Shaping a minibinder for an archaeal transferase

A tryptophan on a helix offers the largest side chain at this binding site, in mixed company of nonpolar and charged residues. It belongs to the target, an archaeal 4'-phosphopantetheinyl transferase domain-containing protein.

The target sequence: MLHNASKIVSSQKSFTIHFVEHSAHSEDTNNPPLLDPKIMASRSPKRRLHHISGRHALSKISQSRDGDTLQIVPDMGGCLVRDGRIFARCSISHSDYGAVAVVAPSDMPVGVDLEPRNRKVSQGAFNLILNEEEQNDVHDEHSRLRIWMSKEAISKALGIGMSISKDITHDGKSWTAMGSRWSINSHDVKISDVDHIAVIASRITEET

The starting 70-residue minibinder: MDVDKILEEIAKRLNGEILPLDYDDIGRRYTLLFQIKGTNIVIRIDATPIPDDDDEKVKITINVYEQPKQ

Co-folded model of the target and the binder:
Amino acid sequence: MLHNASKIVSSQKSFTIHFVEHSAHSEDTNNPPLLDPKIMASRSPKRRLHHISGRHALSKISQSRDGDTLQIVPDMGGCLVRDGRIFARCSISHSDYGAVAVVAPSDMPVGVDLEPRNRKVSQGAFNLILNEEEQNDVHDEHSRLRIWMSKEAISKALGIGMSISKDITHDGKSWTAMGSRWSINSHDVKISDVDHIAVIASRITEET
Amino acid sequence: MDVDKILEEIAKRLNGEILPLDYDDIGRRYTLLFQIKGTNIVIRIDATPIPDDDDEKVKITINVYEQPKQ
Repeated sequence: MLHNASKIVSSQKSFTIHFVEHSAHSEDTNNPPLLDPKIMASRSPKRRLHHISGRHALSKISQSRDGDTLQIVPDMGGCLVRDGRIFARCSISHSDYGAVAVVAPSDMPVGVDLEPRNRKVSQGAFNLILNEEEQNDVHDEHSRLRIWMSKEAISKALGIGMSISKDITHDGKSWTAMGSRWSINSHDVKISDVDHIAVIASRITEET
Repeated sequence: MDVDKILEEIAKRLNGEILPLDYDDIGRRYTLLFQIKGTNIVIRIDATPIPDDDDEKVKITINVYEQPKQ
């Protein structure tokens, strides 16, 4: 572990974020809690390593205890469940260098996307993910990548794939997707000497 | 089952440039995006677990797009 957990405050609510390096693990390291046996049965060493790192990052911020009945349940992103009750929301993302986990209050669906800052993406991929207005108005690769990552984070918080990516849009104040509004926060981090950005999406809760 | 390896092999056999998207670890969702070399055809494949007692099965959705040439 070369990176401390951090607290990011958004819209008068806070979420916790934690990063781990893959280089701190091997396929034979002791398993953290909350591993998914279906993913651990994968024949892909990379997929197993990414999963272990992500669950390790999550365990550091999930308030787990020994003998805990803690579970991760997919329900509009990730839910941390204890004794049949949702007590927090979570999300995990990976790069080739490490993993990130986010935990938020139970009423705040969250999603996270983690990428090297200088990740190259083809024009064809941008054209598929970005809508026509975004493609016409935003030209530099870094800004386009940030739009892409925001859509990824929001789609993860919704618990859906990127099929609706063109309908995840920003109106100048906030993001809108599936009838909800979303806040985006970014966090710069260096993992294994590679600059990364983590993009966190959180649902904006309207007060009554 | 190694759905990601199967999908990547499909992309390679279609002479595609693979543009992988994020693997959703919690939802076990996998999306593969690729462009067939020398064409304006882009393919997105989504693999999602079928919600039943047999989590070995996945739903695969394939979307094919034609893009204007730049």

All structures and binding outcomes here are computed predictions, and none comes from an assay. Each design is compared with the parent sequence, the best so far, and its mutations carry forward only if it improves on that parent.

Design 1. Binder Leu33, on strand 2, rests against the target's Ala125 and Leu128. What does isoleucine in its place do?

Prediction: The effect is positive, and Ile33 enters the parent sequence. It keeps both contacts and adds target Ile129, so its shape may fit this nonpolar helical surface better.

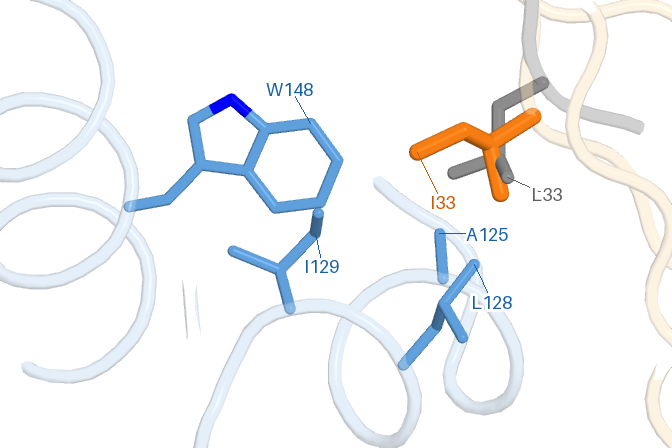
Isoleucine (orange) replaces Leu33 (gray) near target Ala125, Leu128, Ile129 and Trp148 (blue). The close-ups each come from a single predicted structure, whose polar contacts are dashed; the text counts only contacts that most of the models share.

Design 2. Binder Pro20, on strand 1, grazes target Arg119, while binder Arg44, on strand 3, lies against target Met162 and hydrogen-bonds to its backbone. What about tyrosine in place of Pro20 and methionine in place of Arg44?

Prediction: A large positive effect carries both forward. Tyr20 meets target Trp148 and hydrogen-bonds to Glu152; Met44 settles against target Leu128, Met162 and Ser163. Better nonpolar packing plausibly helps, but the two contributions cannot be separated.

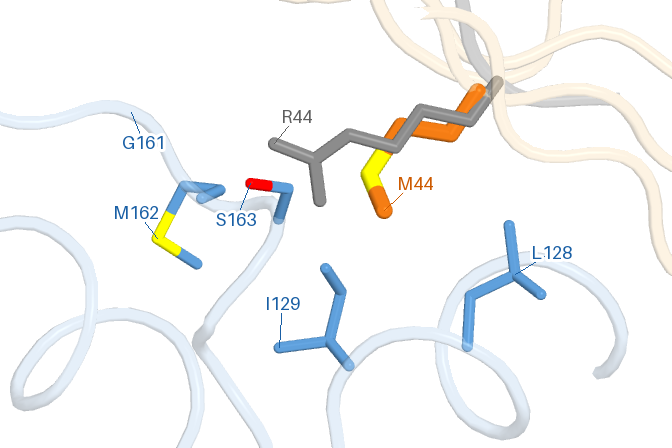
Methionine replaces Arg44 near target Leu128, Met162 and Ser163.

Design 3. On binder strand 2, Arg29 touches target Gly159 and Ile160, hydrogen-bonding to the glycine backbone, and Ile33 contacts target Ala125, Leu128, Ile129 and Trp148. What follows from asparagine in place of Arg29 and tryptophan in place of Ile33?

Prediction: The effect is strongly negative. Asn29 scarcely reaches target Gly159, and Trp33 trades target Ala125 and Trp148 for Met162, which binder Met44 no longer touches. The lost hydrogen bond, crowding by the large ring, or both could be responsible.

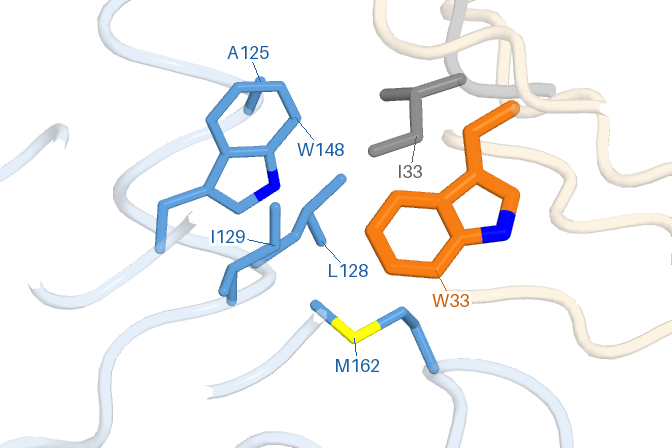
Tryptophan replaces Ile33 near target Leu128, Ile129 and Met162.

Design 4. Binder Arg28, on strand 2, sits near the target's like-charged Lys38, and binder loop residue Gln67 hydrogen-bonds to the backbone of target Gly124. How do glutamine in place of Arg28 and leucine in place of Gln67 fare?

Prediction: The effect is about neutral. Gln28 touches target Ile39 and hydrogen-bonds to Arg43, while Leu67 gives up the backbone bond and meets target Asn127. Gains and losses may cancel.

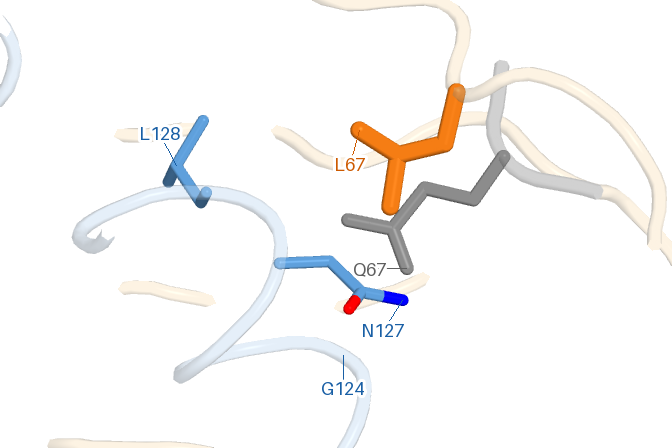
Leucine replaces Gln67 near target Gly124, Asn127 and Leu128.

Design 5. Binder Thr61, on strand 4, has no lasting target contact. What does glutamate in its place do?

Prediction: Little changes. Glu61 hydrogen-bonds to target Ser163, but such a bond may do little more than replace bonds to water.

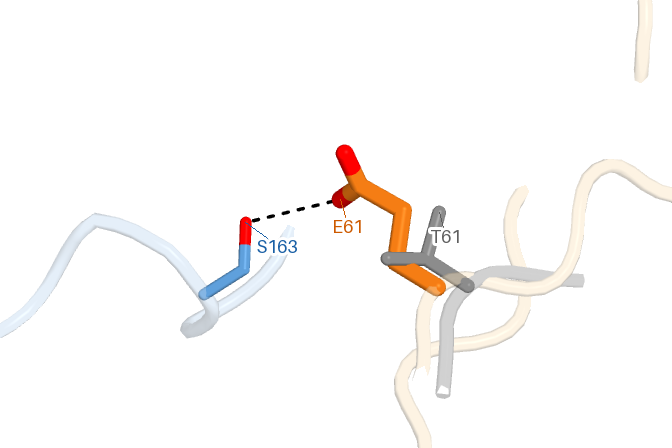
Glutamate replaces Thr61 near target Ser163.

Design 6. Binder Arg28 still neighbours target Lys38. What happens with phenylalanine in place of Arg28?

Prediction: This mutation has a negative effect. The ring lies against target Asp36 and Ile39, but binder Asp2 loses its salt bridge to target Arg47, and binder Arg29 its bond to target Gly159. Since glutamine is tolerated in design 4, this charged neighbourhood may prefer a polar side chain.

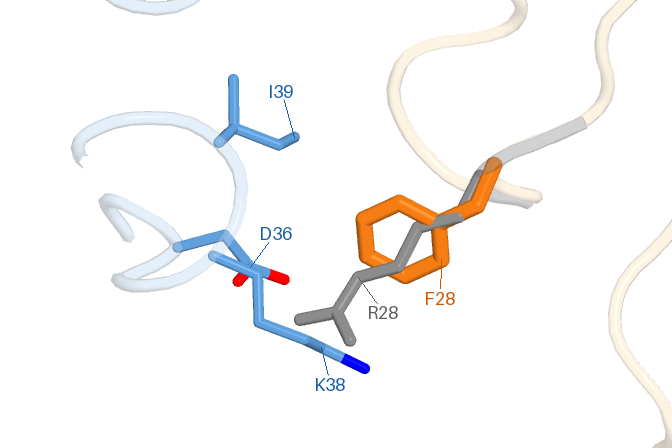
Phenylalanine replaces Arg28 near target Asp36, Lys38 and Ile39.

Design 7. Binder Tyr20 and Ile33 both touch target Trp148, and the tyrosine bonds to target Glu152. What about valine in place of Tyr20 and methionine in place of Ile33?

Prediction: The result is roughly unchanged. Val20 keeps the Trp148 contact without the hydrogen bond, while Met33 leaves Trp148 but retains target Ala125, Leu128 and Ile129. The bond to Glu152 therefore seems dispensable.

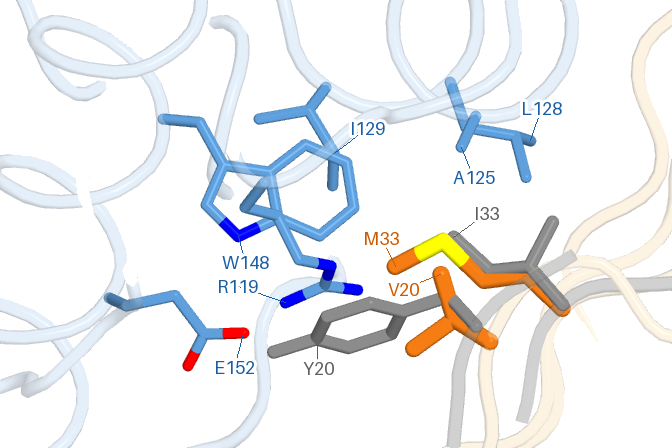
Valine replaces Tyr20 and methionine replaces Ile33 near target Leu128, Trp148 and Glu152.

Design 8. Binder loop residue Ile26 nestles among target Ile72, Gly78, Cys90, Ser91 and Ile92, while binder Gln67 bonds to target Gly124. How do valine in place of Ile26 and leucine in place of Gln67 compare?

Prediction: There is no clear effect. Val26 reaches the same residues, and Leu67 touches Gly124 without a hydrogen bond. A slightly smaller branched side chain apparently serves at position 26.

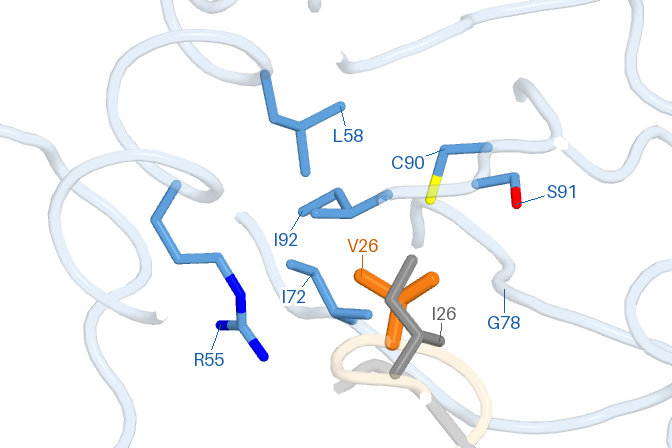
Valine replaces Ile26 near target Ile72, Cys90 and Ile92.

Design 9. Gly27, in the same binder loop as Ile26, makes no consistent target contact. What does serine in its place do?

Prediction: The effect is essentially neutral. Ser27 only brushes target Pro74, probably too lightly to matter.

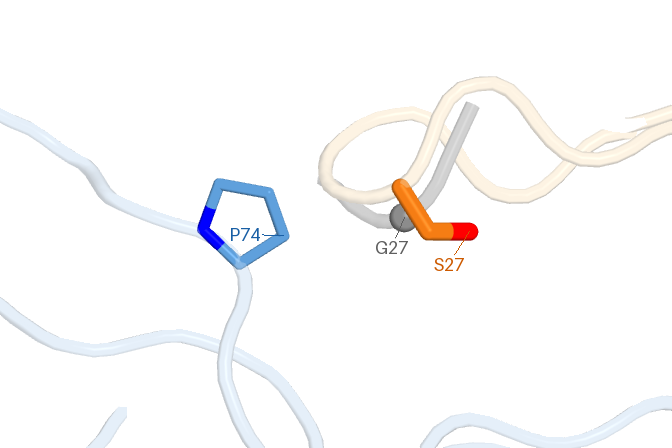
Serine replaces Gly27 near target Pro74.

Design 10. Binder Asp2, in the opening loop, hydrogen-bonds to target Ser42 and forms a salt bridge with Arg47; binder Met44 contacts target Leu128, Met162 and Ser163. What follows from tryptophan in place of Asp2 and valine in place of Met44?

Prediction: The pair has a large negative effect. Trp2 finds no stable partner, Val44 retains only Leu128, and binder Ile33 loses target Ile129 and Trp148. Lost charge pairing and shorter reach are both plausible causes.

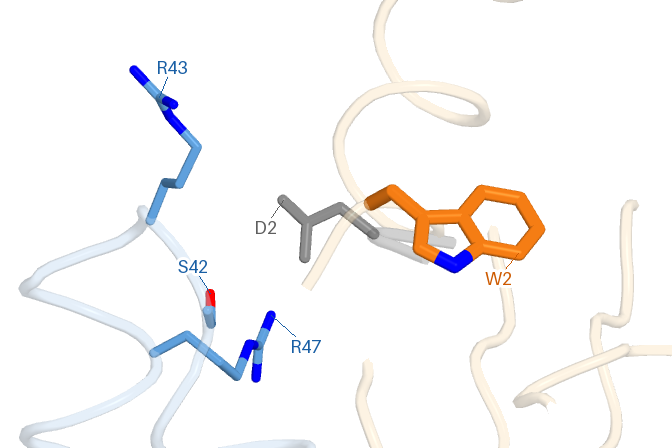
Tryptophan replaces Asp2 near target Ser42, Arg43 and Arg47.

Design 11. The binder's terminal Met1 skims target Arg47, and its Gly27 has no regular partner. What about isoleucine in place of Met1 and alanine in place of Gly27?

Prediction: The design stays about level with the parent sequence. Neither new side chain engages the target steadily, which likely explains why.

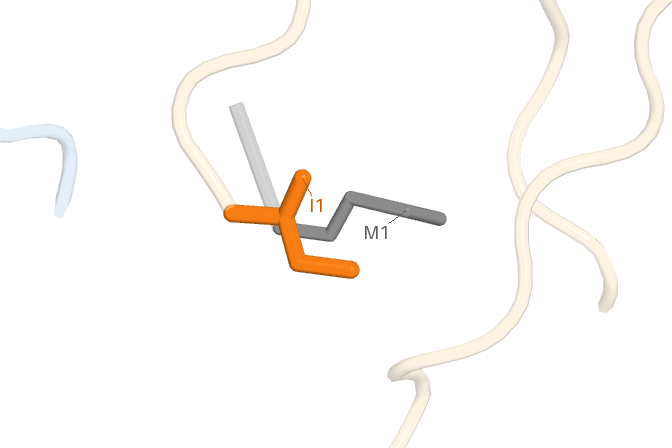
Isoleucine replaces Met1, with no target residue close enough to draw.

Design 12. Binder Asn63, on strand 4, just reaches target Ser163. What does aspartate in its place do?

Prediction: No appreciable effect emerges. Asp63 stays equally marginal, suggesting that the added charge has little to act on.

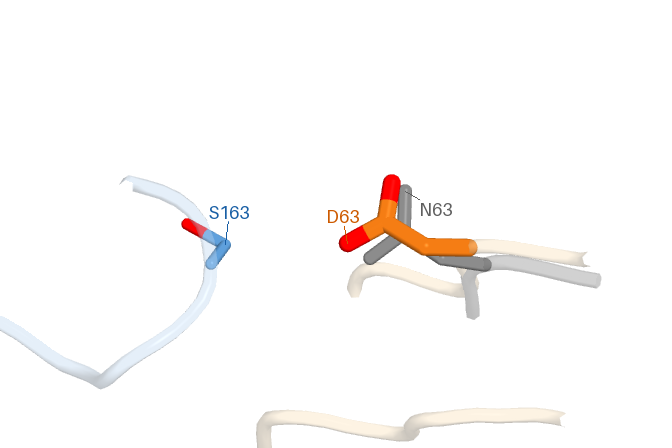
Aspartate replaces Asn63 near target Ser163.

Design 13. Binder Asp4, on helix 1, forms a salt bridge with target Arg47, and binder Tyr20 engages target Trp148 and Glu152. What happens with glutamate in place of each?

Prediction: Together they are about neutral. Glu4 preserves the bridge, while Glu20 keeps the Trp148 contact and pairs with target Arg119, perhaps compensating for the lost hydrogen bond.

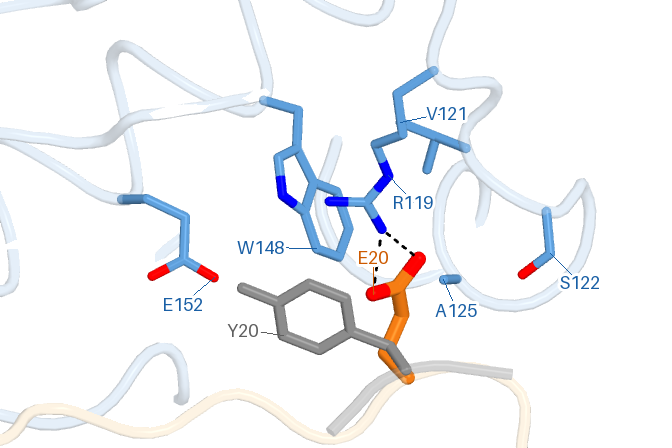
Glutamate replaces Tyr20 near target Arg119, Trp148 and Glu152.

Design 14. Binder Val42, on strand 3, touches target Leu128, while binder Thr61 lacks a steady partner. How do tyrosine in place of Val42 and glutamate in place of Thr61 fare?

Prediction: The effect is positive, and both join the parent sequence. Tyr42 spans target Gly124 and Leu128, whereas Glu61 only grazes target Ser163. Glu61 alone is neutral in design 5, so tyrosine probably supplies the gain, its ring covering helix surface left open by glycine.

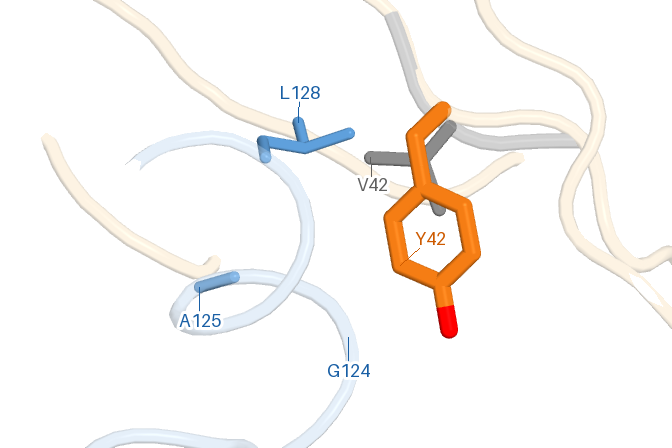
Tyrosine replaces Val42 near target Gly124, Ala125 and Leu128.

Design 15. Binder Asp46, on strand 3, lightly touches the target loop from Gly161 to Ser163. What does leucine in its place do?

Prediction: It makes little difference. Leu46 leans on target Ser163, a small polar residue that presumably offers little nonpolar surface.

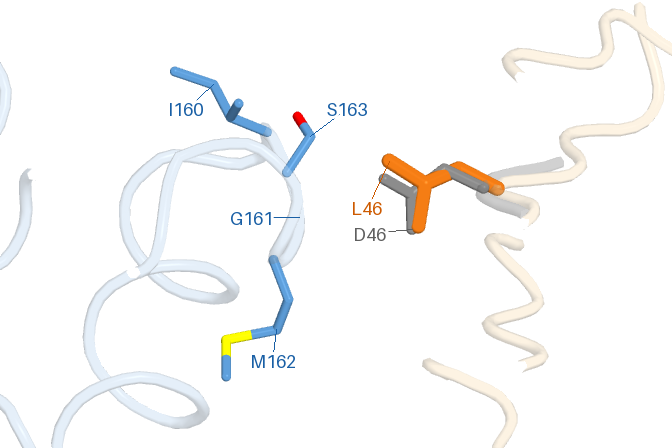
Leucine replaces Asp46 near target Gly161, Met162 and Ser163.

Design 16. Binder Ile26 sits among target Ile72, Pro74, Gly78 and Cys90 to Ile92, while binder Met44 now only skims target Leu128, Ile129, Met162 and Ser163. What about tryptophan in place of Ile26 and valine in place of Met44?

Prediction: A strongly negative effect results. Trp26 contacts only target Leu70 and Ile72, binder Asp25 exchanges its side-chain bond to target His51 for a backbone one, and Val44 hardly reaches Leu128. The ring may be too big for the pocket, though Val44, also present in design 10, could contribute.

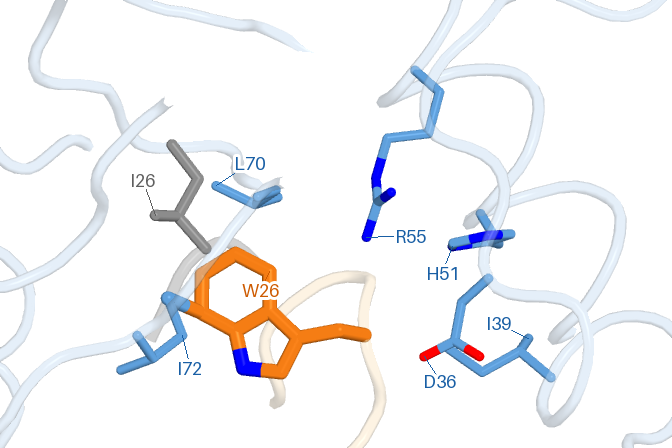
Tryptophan replaces Ile26 near target His51, Leu70 and Ile72, with the old binder overlaid on the new pose.

Design 17. Binder Glu61 makes glancing contact with target Ser163. What does valine in its place do?

Prediction: The effect is close to neutral. Val61 has no persistent target contact, consistent with this position contributing little.

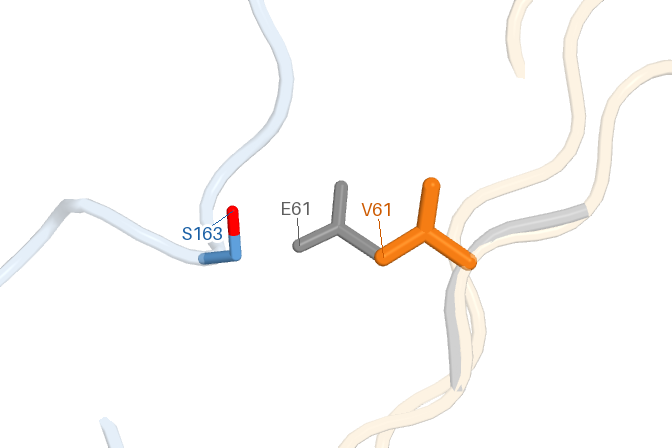
Valine replaces Glu61 near target Ser163.

Design 18. Binder Pro49, on strand 3, has no sustained target contact. What follows from valine in its place?

Prediction: A positive effect brings Val49 into the parent sequence. It merely brushes target Arg43, so direct contact does not explain the gain. Valine may suit a strand better than proline; elsewhere, the backbone of binder Met1 gains hydrogen bonds to target Ser42 and Arg43.

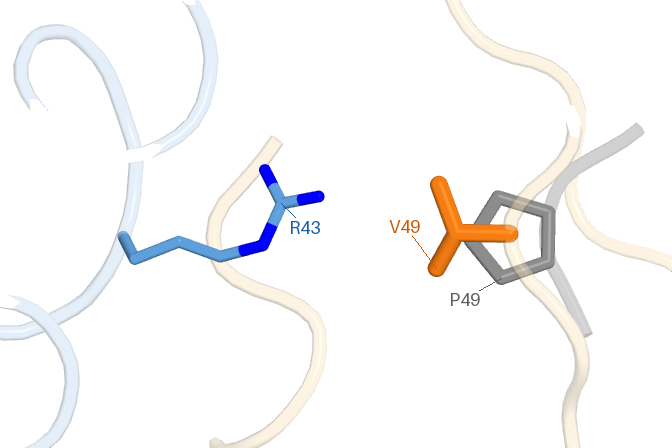
Valine replaces Pro49 near target Arg43.

Design 18 is the best overall, combining Tyr20, Ile33, Tyr42, Met44, Val49 and Glu61. Their predicted effect relative to the start is strongly positive, and the interface is modelled with confidence.

Its sequence: MDVDKILEEIAKRLNGEILYLDYDDIGRRYTLIFQIKGTNIYIMIDATVIPDDDDEKVKIEINVYEQPKQ

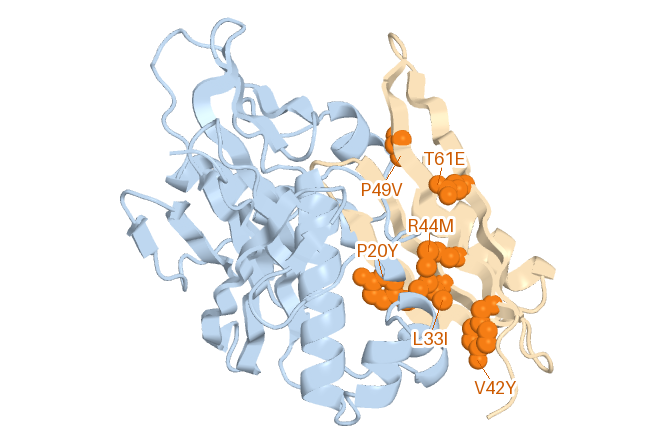
The final complex shows the target in pale blue and the binder in pale orange, with side chains changed from the start as orange spheres.

The predictions favor a binder that covers the target's nonpolar surface around Leu128, Ile129, Trp148 and Met162. On the binder, that means a medium-sized nonpolar residue such as isoleucine at 33, tyrosine at 42, methionine's reach at 44, and a side chain at 20 that meets target Trp148, as tyrosine, valine and glutamate all do. A compact branched residue suits binder position 26, beside target Ile72 and Ile92, and valine is preferred to proline at binder position 49.

Polar contacts complete the modelled interface: an acidic binder residue 4 with target Arg47, binder Asp25 with target His51 and Arg55, and binder Arg29 with the target backbone at Gly159. Binder positions 1, 27, 46, 61, 63 and 67 tolerate the substitutions tried. The predictions argue against phenylalanine at binder position 28 and, on the evidence of paired mutations only, against tryptophan at 2, 26 or 33, asparagine at 29 and valine at 44.